Mutating an antibody Fv against the growth inhibitor PemK

A phenylalanine on a strand of the bacterial growth inhibitor PemK, flanked by loops, was the landmark of the site addressed by this antibody Fv. All structures and all gains or losses in binding were computed, and none was checked by experiment.

Target sequence: MRGDLVTIAMQGDFGKPRPALVIQANQFNEHGTVTLLPITSTLVAAPLMRVTVQPNAENGLQKPSQVMVDKTMTVKRSKVGPAFGQIDANTLVEVERCLAVFLGVAK

Starting antibody: VH: QVQLVQSGAEVKKPGASVKVSCKAFGYTFTDYTIHWVRQAPGQGLEWVGWIRPVLGLTNYAQKFQGRVTMTRDTSISTAYMELSRLRSDDTAVYYCARALYLESPFDIWGQGTMVTVSS VL: DIQMTQSPSSVSASVGDRVTIACRASESIDDNLNWYQQRPGKAPQLLIYAASNLQSGVPSRFSGSGSGTDFTLTINSLQPEDFATYYCQQNSILLATFGGGTKLEIK

This is the structural model for those sequences.
């Protein structure tokens, strides 16, 4: 679902899973692909392209991390693991705002 | 004082279900993931799955998908594992263990619950 | 899924000996490798996490090394209480996998 934190398989089914944020609207949950933003623990100062998330029990992240707004990807649903957490509403709004600016949708 | 205390031994017939409990003491239950691991007599450790108590999210090893259900009751700091359609090769000691993050080590283990499946 | 291969399956050694146990992952797991000790009839106990860090209360005669795919547990100057079974484990967001175990016996 939108706002879920999931794992994605990098290079086949057996690679180390990487965390990602589901940004696909819930009305497309039956679609064969999932659109998401990867999450990294390599922190950089990049306003609008990175949104920092502190770890907590609900999001399930291990350490301070950033949502990579500039790295939108679409993967087959079969490459997406189960949700392990959920991002808070305020952070999701910030990600959405940054994504709209990055994609040139917002003025 | 930080500990996980599991329910007692169970004897079941093939085709039945078993539900093992794991009660947490001495820490904030919803901060930690609970993993379930089993060990058949004389064999190694086999991971069954995890539950994240805060939201109740779960993930199961493929071998157990469709037969295992993990739940929790946060009001009593207790996790549960239910295994259905039992077979004789499900005879094992079932452990719960906690981990702070999903990639964290299992630092506290329950004492184990022996489940014996025999006709 | 990542396979963990542990060798040897058993070792006979004397008190005071140095023992090395190997663990190999089927693909790189960086340093996400833990070691557990299990005495007969007891639950496993964490010894080493993140390949090389000793858990609190673990004697300094235990050490871990490795990264990527090849890892070792070393016990210097074996004591009577060290005769047990040892398991390596990789732990990812998606799943955990144990090695087959190494039983350490008194010679």
């Amino acid at each position: 679902m939108r706002g879920d934190l999931v794992t994605i398989a990098m290079q086949g089914d057996f690679g180390k899973p990487r965390p990602a944020l589901v940004i696909q609207a819930n009305q497309f949950n039956e679609h064969g692909t999932v659109t998401l933003l990867p999450i990294t623990s390599t922190l950089v100062a990049a306003p609008l392209m990175r949104v920092t998330v502190q770890p907590n029990a609900e999001n399930g992240l291990q350490k301070p991390s950033q949502v990579m707004v500039d790295k939108t990807m679409t993967v087959k649903r079969s490459k997406v693991g189960p949700a392990f957490g959920q991002i808070d509403a305020n952070t999701l709004v910030e990600v959405e705002r940054c994504l709209a600016v990055f994609l040139g949708v917002a003025k | 004082q930080v500990q996980l205390v599991q329910s007692g031994a169970e004897v079941k017939k093939p085709g039945a279900s078993v539900k093992v409990s794991c009660k947490a003491f001495g820490y904030t239950f919803t901060d930690y993931t609970i993993h379930w691991v089993r060990q058949a007599p004389g064999q190694g450790l086999e991971w069954v799955g995890w539950i994240r108590p805060v939201l109740g999210l779960t993930n199961y090893a493929q071998k157990f998908q469709g037969r295992v259900t993990m739940t929790r009751d946060t009001s009593i700091s207790t996790a549960y594992m239910e295994l259905s359609r039992l077979r004789s090769d499900d005879t094992a000691v079932y452990y719960c263990a906690r981990a702070l993050y999903l990639e964290s080590p299992f630092d506290i283990w329950g004492q184990g619950t022996m489940v014996t499946v025999s006709s | 899924d990542i396979q963990m291969t542990q060798s040897p399956s058993s070792v006979s050694a004397s008190v005071g000996d140095r023992v090395t146990i190997a663990c190999r992952a089927s693909e790189s797991i960086d340093d996400n490798l833990n070691w557990y000790q299990q005495r007969p009839g007891k639950a496993p106990q964490l010894l080493i996490y993140a390949a090389s860090n000793l858990q609190s209360g673990v004697p300094s005669r235990f050490s871990g090394s490795g990264s990527g795919t090849d890892f070792t547990l070393t016990i210097n100057s074996l004591q009577p209480e060290d005769f047990a079974t040892y398991y390596c484990q990789q732990n990812s967001i998606l799943l955990a996998t144990f090695g087959g175990g190494t039983k350490l016996e008194i010679k």

Numbering runs sequentially along each chain. Antibody residues are marked heavy or light, and unmarked residues, such as that phenylalanine, F84, belong to PemK. Each step mutated the reference, meaning the best design so far, and was compared with it.

The first step, light L94P, replaced a CDR-L3 leucine that lay against P17 and P82. Predicted binding hardly changed, and the leucine stayed. Proline touched T7 and P17, apparently trading one small nonpolar contact for another.

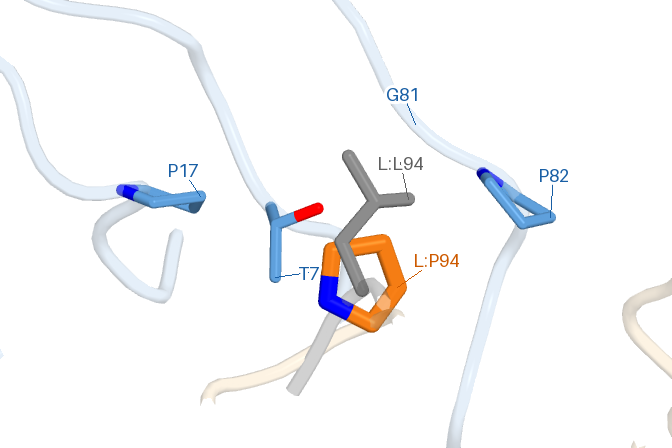
Light L94P, with the old side chain gray, the new one orange, and target T7, P17, G81 and P82 blue. Only one of the repeated predictions is pictured each time, with dashes for its possible hydrogen bonds; the text counts only contacts that most of the models share.

Light N32D altered a CDR-L1 asparagine that only grazed K16. The calculation showed no preference, so the mutation was dropped. Aspartate formed a salt bridge with K16, but the cost of stripping water from both charges may have cancelled the benefit.

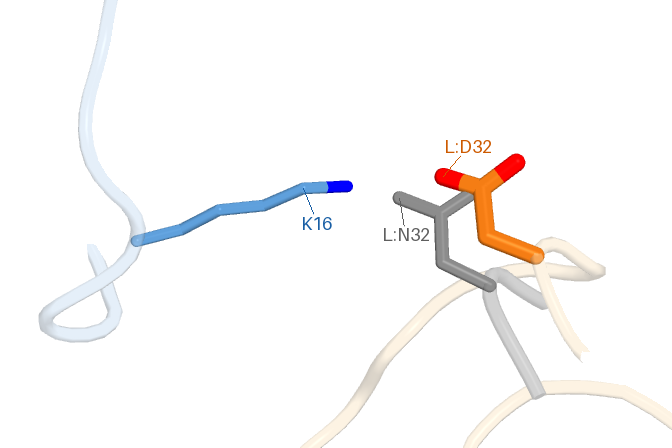
Light N32D beside target K16.

Heavy R52K exchanged a CDR-H2 arginine that hydrogen-bonded to the backbone of A57 and F84. The variant was predicted to bind far more weakly. It could not be placed reliably on the target, suggesting that lysine's charge was no substitute for arginine's branched array of hydrogen-bond donors.

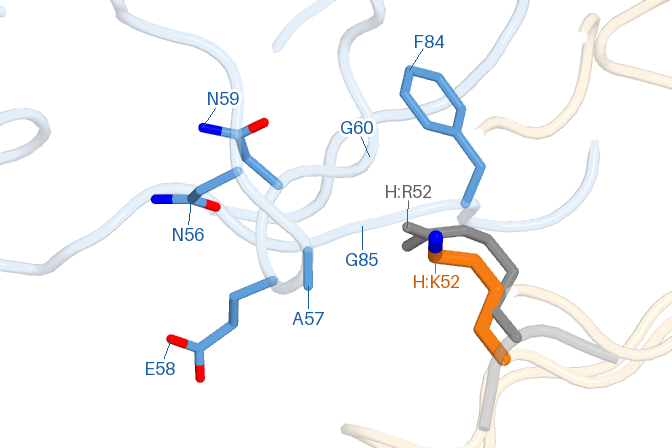
Heavy R52K with target N56 to G60, F84 and G85.

Heavy R52L put leucine in place of the same arginine bridging A57 and F84. This was strongly disfavored by the calculation. No dependable model of the complex emerged, plausibly because a hydrocarbon side chain can supply neither hydrogen bond.

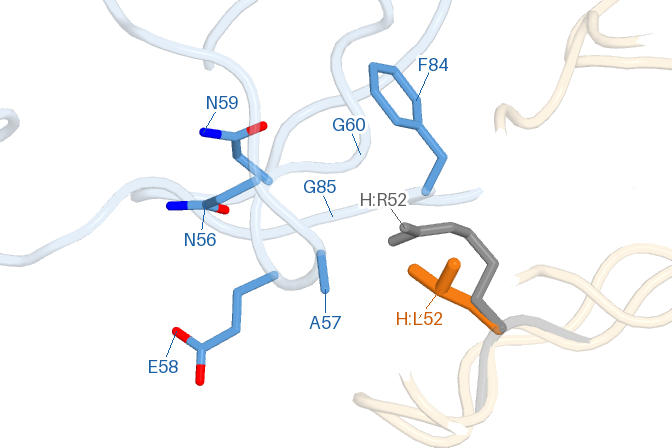
Heavy R52L laid onto the earlier design's pose, near target A57 and F84.

Light I29W enlarged a CDR-L1 isoleucine that had no consistent contact with PemK. The mutation was expected to enhance affinity and entered the reference. Tryptophan lay against G15, K16 and P17, while light S92 gained contact with K16 and light L94 with T7. The broad indole ring probably covered a stretch of loop beyond isoleucine's reach.

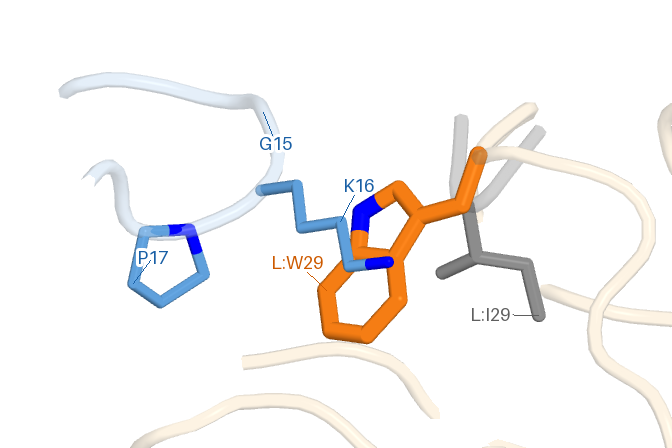
Light I29W with target G15, K16 and P17.

In this new background, heavy R52F substituted an aromatic ring for the arginine bonded to A57 and F84. The variant was predicted to bind much worse, and its position on the target was uncertain. Phenylalanine offers a flat group, as arginine does, but the lack of donors was the likely problem.

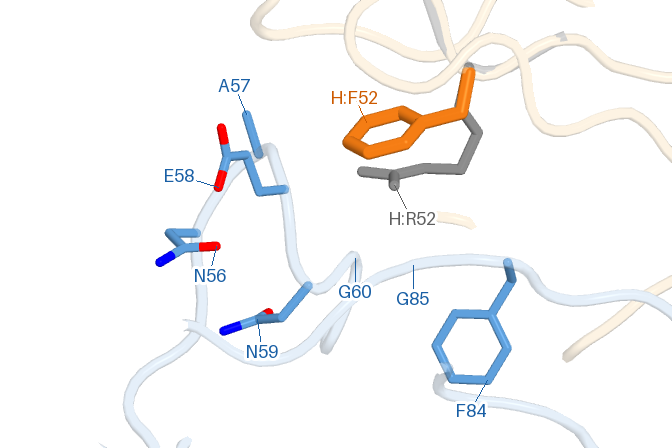
Heavy R52F laid onto the earlier design's pose, near target A57 and F84.

Heavy V54K changed a CDR-H2 valine resting on A57 and E58. Expected affinity stayed about level, and valine was retained. Lysine touched the same pair, and heavy L55 also met E58. No salt bridge with E58 appeared, which may be why the charge added nothing.

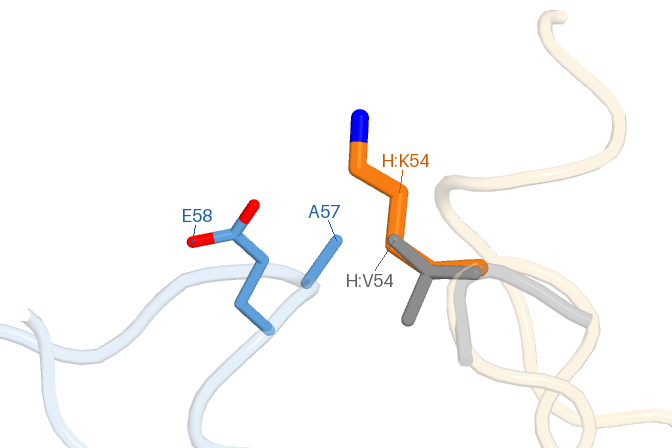
Heavy V54K beside target A57 and E58.

Heavy D31R reversed the charge of a CDR-H1 aspartate that brushed A57. The calculation rated the two alike, leaving the reference unchanged. Arginine made equally faint contact, so the position seemed too peripheral for its charge to matter.

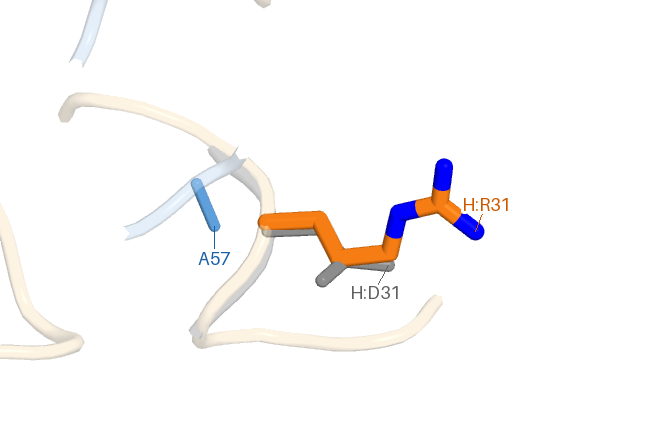
Heavy D31R near target A57.

Heavy R52K was then tried alongside light W29, again removing the arginine that held the A57 and F84 backbone. It was predicted to weaken binding severely. Once more no trustworthy pose resulted, so the tryptophan's extra packing apparently could not compensate.

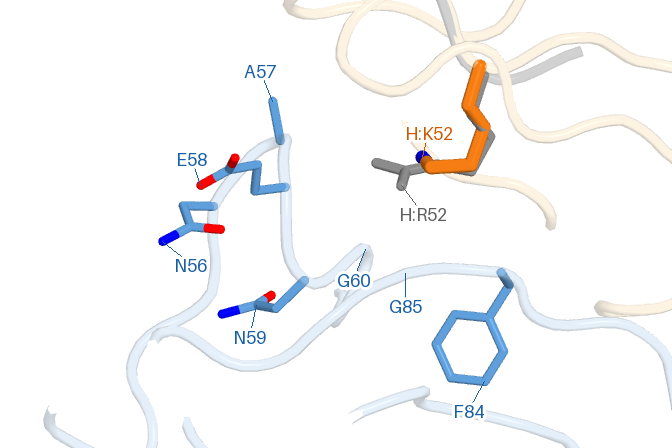
Heavy R52K with target N56 to G60, F84 and G85.

Light W29Q swapped the tryptophan covering G15, K16 and P17 for a flexible amide. The variant was predicted to bind more weakly. Glutamine found no lasting contact, and neighbors suffered too: K16 lost its salt bridge to heavy E103 and its packing with light S92, and the G15 backbone lost a hydrogen bond to light E27. The ring may have steadied this whole patch.

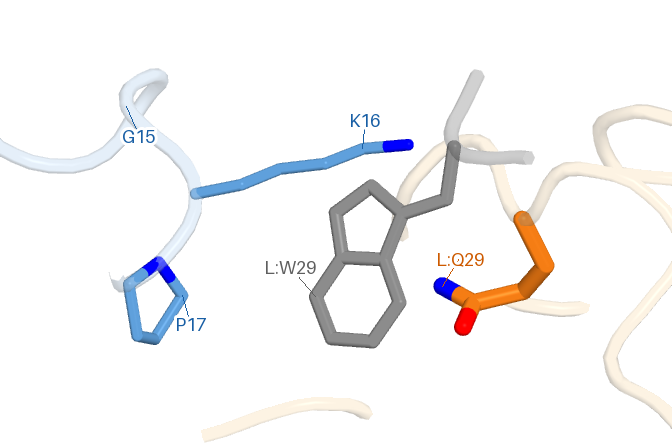
Light W29Q with target G15, K16 and P17.

Light W29D offered an acid instead of the ring lying along G15 to P17. This was expected to reduce affinity, and tryptophan remained. Aspartate made a salt bridge with K16, but the light E27 and light S92 contacts disappeared again. Covering the loop seemed worth more than pairing with its charge.

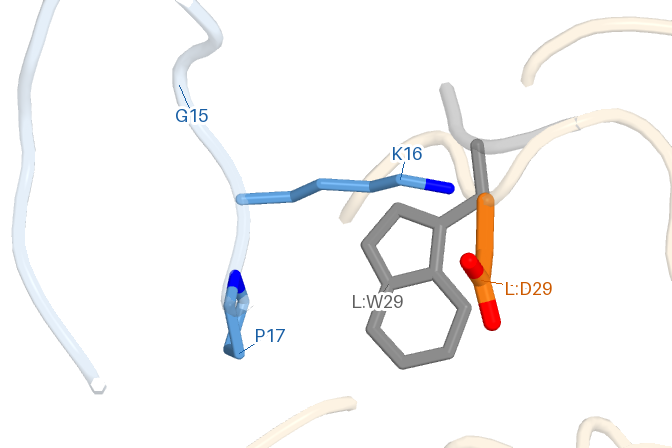
Light W29D with target G15, K16 and P17.

Heavy L102K replaced a CDR-H3 leucine that pressed against F84. The calculation disfavored it heavily. Lysine still touched F84 and added a hydrogen bond to the G60 backbone, and light W29 and light I93 gained contacts, but heavy E103, light E27 and light S92 lost their links to K16 or G15. Burying a charge beside the phenyl ring probably cost more than the new contacts returned.

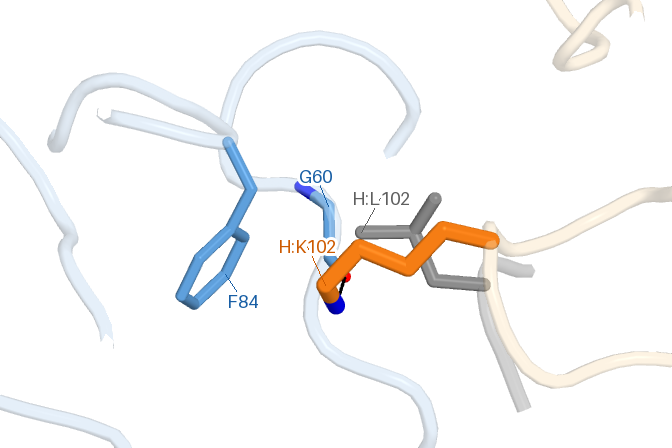
Heavy L102K with target G60 and F84.

Heavy Y101R changed the adjacent CDR-H3 tyrosine, which contacted P55, L61 and Q62. The variant was predicted to bind more tightly and became the reference, keeping light W29. Arginine ran along N56, G60, L61 and Q62 and hydrogen-bonded to the L61 backbone. Heavy E103 and heavy S104 also gained hydrogen bonds to Q62, suggesting that the long, flexible donor let CDR-H3 fit this loop more closely.

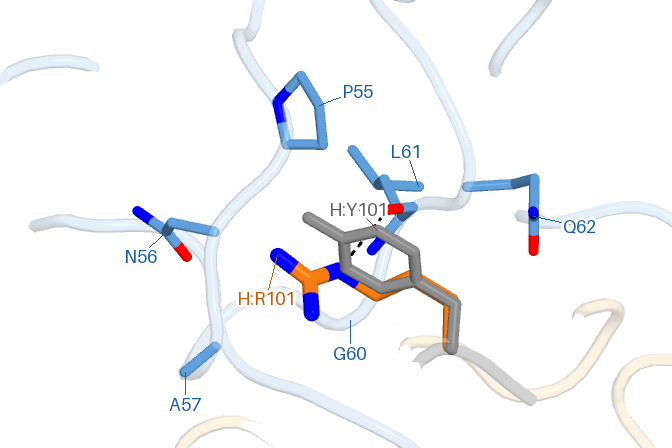
Heavy Y101R with target P55 to A57 and G60 to Q62.

Heavy R101T shortened the side chain that now spanned N56, G60, L61 and Q62. It was predicted to weaken binding and was discarded. Threonine touched only Q62, and the newly gained bonds from heavy E103 and heavy S104 vanished. It was probably too short to span the loop.

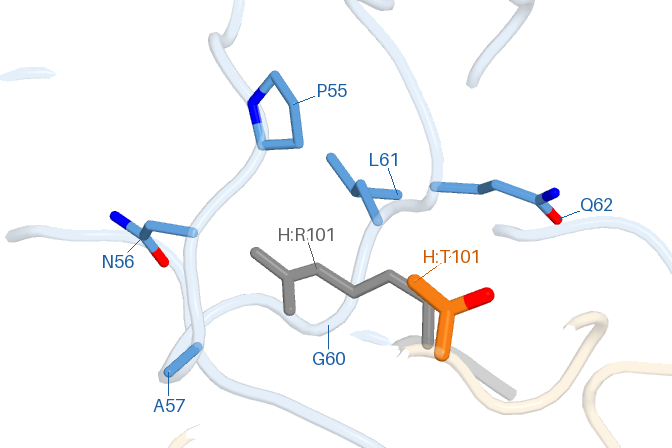
Heavy R101T with target P55 to A57 and G60 to Q62.

Light I93Y altered a CDR-L3 isoleucine nestled against T7, P19 and F84. The mutation was favored by the calculation and joined light W29 and heavy R101 in the reference. Tyrosine preserved those contacts, reached L61 and hydrogen-bonded to the Q62 backbone. Its ring likely filled the nonpolar space more fully while delivering a hydroxyl to the polar rim.

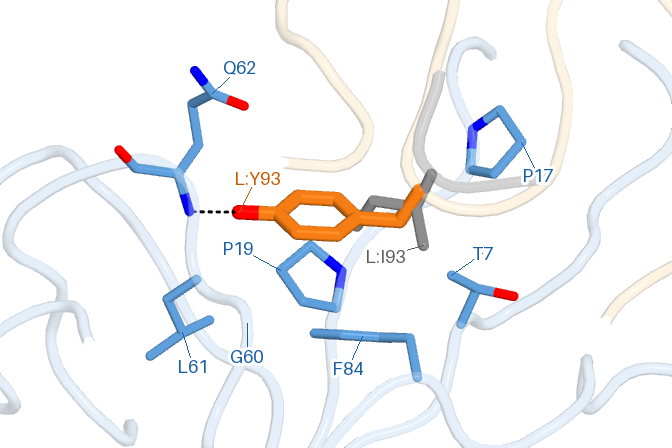
Light I93Y with target T7, P19, L61, Q62 and F84.

Heavy R101H replaced the arginine lying along N56, G60, L61 and Q62, by now bonded to the backbone of both N56 and L61. A large drop in affinity was predicted, so arginine stayed. Histidine kept the L61 bond and touched L61 and Q62, but missed N56 and G60, again pointing to reach. The contacts alone did not explain why the penalty was so large.

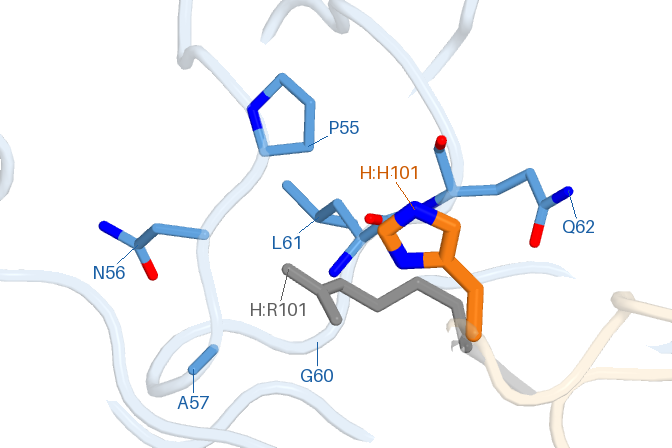
Heavy R101H with target P55 to A57 and G60 to Q62.

Light E27Y changed a CDR-L1 glutamate that, in this reference, only skimmed G15 and K16. The variant was predicted to bind about equally well and was not adopted. Tyrosine settled against F14, perhaps too near the edge of the interface to contribute much.

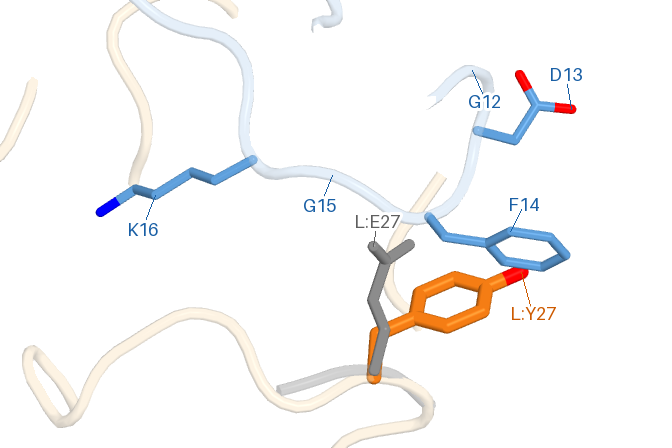
Light E27Y with target G12 to K16.

The best design overall carried light I29W/I93Y and heavy Y101R. It was predicted to bind far better than the starting antibody, and its interface was modelled with confidence.

Final antibody: VH: QVQLVQSGAEVKKPGASVKVSCKAFGYTFTDYTIHWVRQAPGQGLEWVGWIRPVLGLTNYAQKFQGRVTMTRDTSISTAYMELSRLRSDDTAVYYCARALRLESPFDIWGQGTMVTVSS VL: DIQMTQSPSSVSASVGDRVTIACRASESWDDNLNWYQQRPGKAPQLLIYAASNLQSGVPSRFSGSGSGTDFTLTINSLQPEDFATYYCQQNSYLLATFGGGTKLEIK

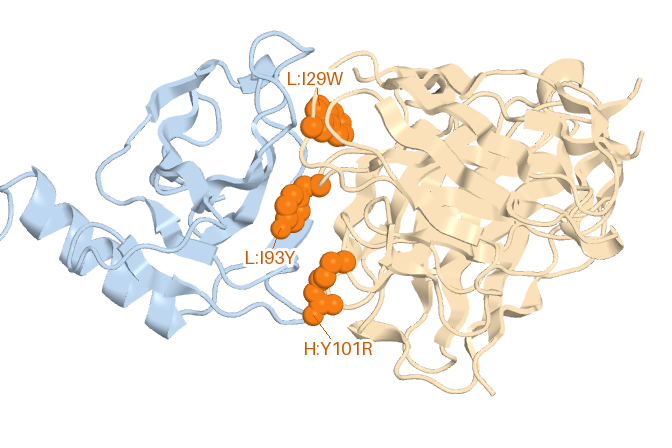
The whole final complex, with the target pale blue, the antibody pale orange, and the side chains of light I29W/I93Y and heavy Y101R as orange spheres.

For this target, the predictions favored nonpolar packing around F84, supplied by heavy W50, heavy L57, heavy L102 and light Y93, combined with hydrogen bonds to the nearby backbone. They called for arginine at heavy 52 to bridge A57 and F84, arginine at heavy 101 to span the loop from N56 to Q62, and tyrosine at light 93 to link the nonpolar patch to Q62. At K16 and P17 they preferred a large aromatic at light 29, with light D30 and heavy E103 pairing with the lysine. Extra charges or rings at the periphery brought no predicted gain. The changes to avoid, by these calculations, were replacing heavy R52, even with lysine, shortening heavy R101, exchanging light W29 for a smaller polar residue, and placing a positive charge against F84 at heavy 102.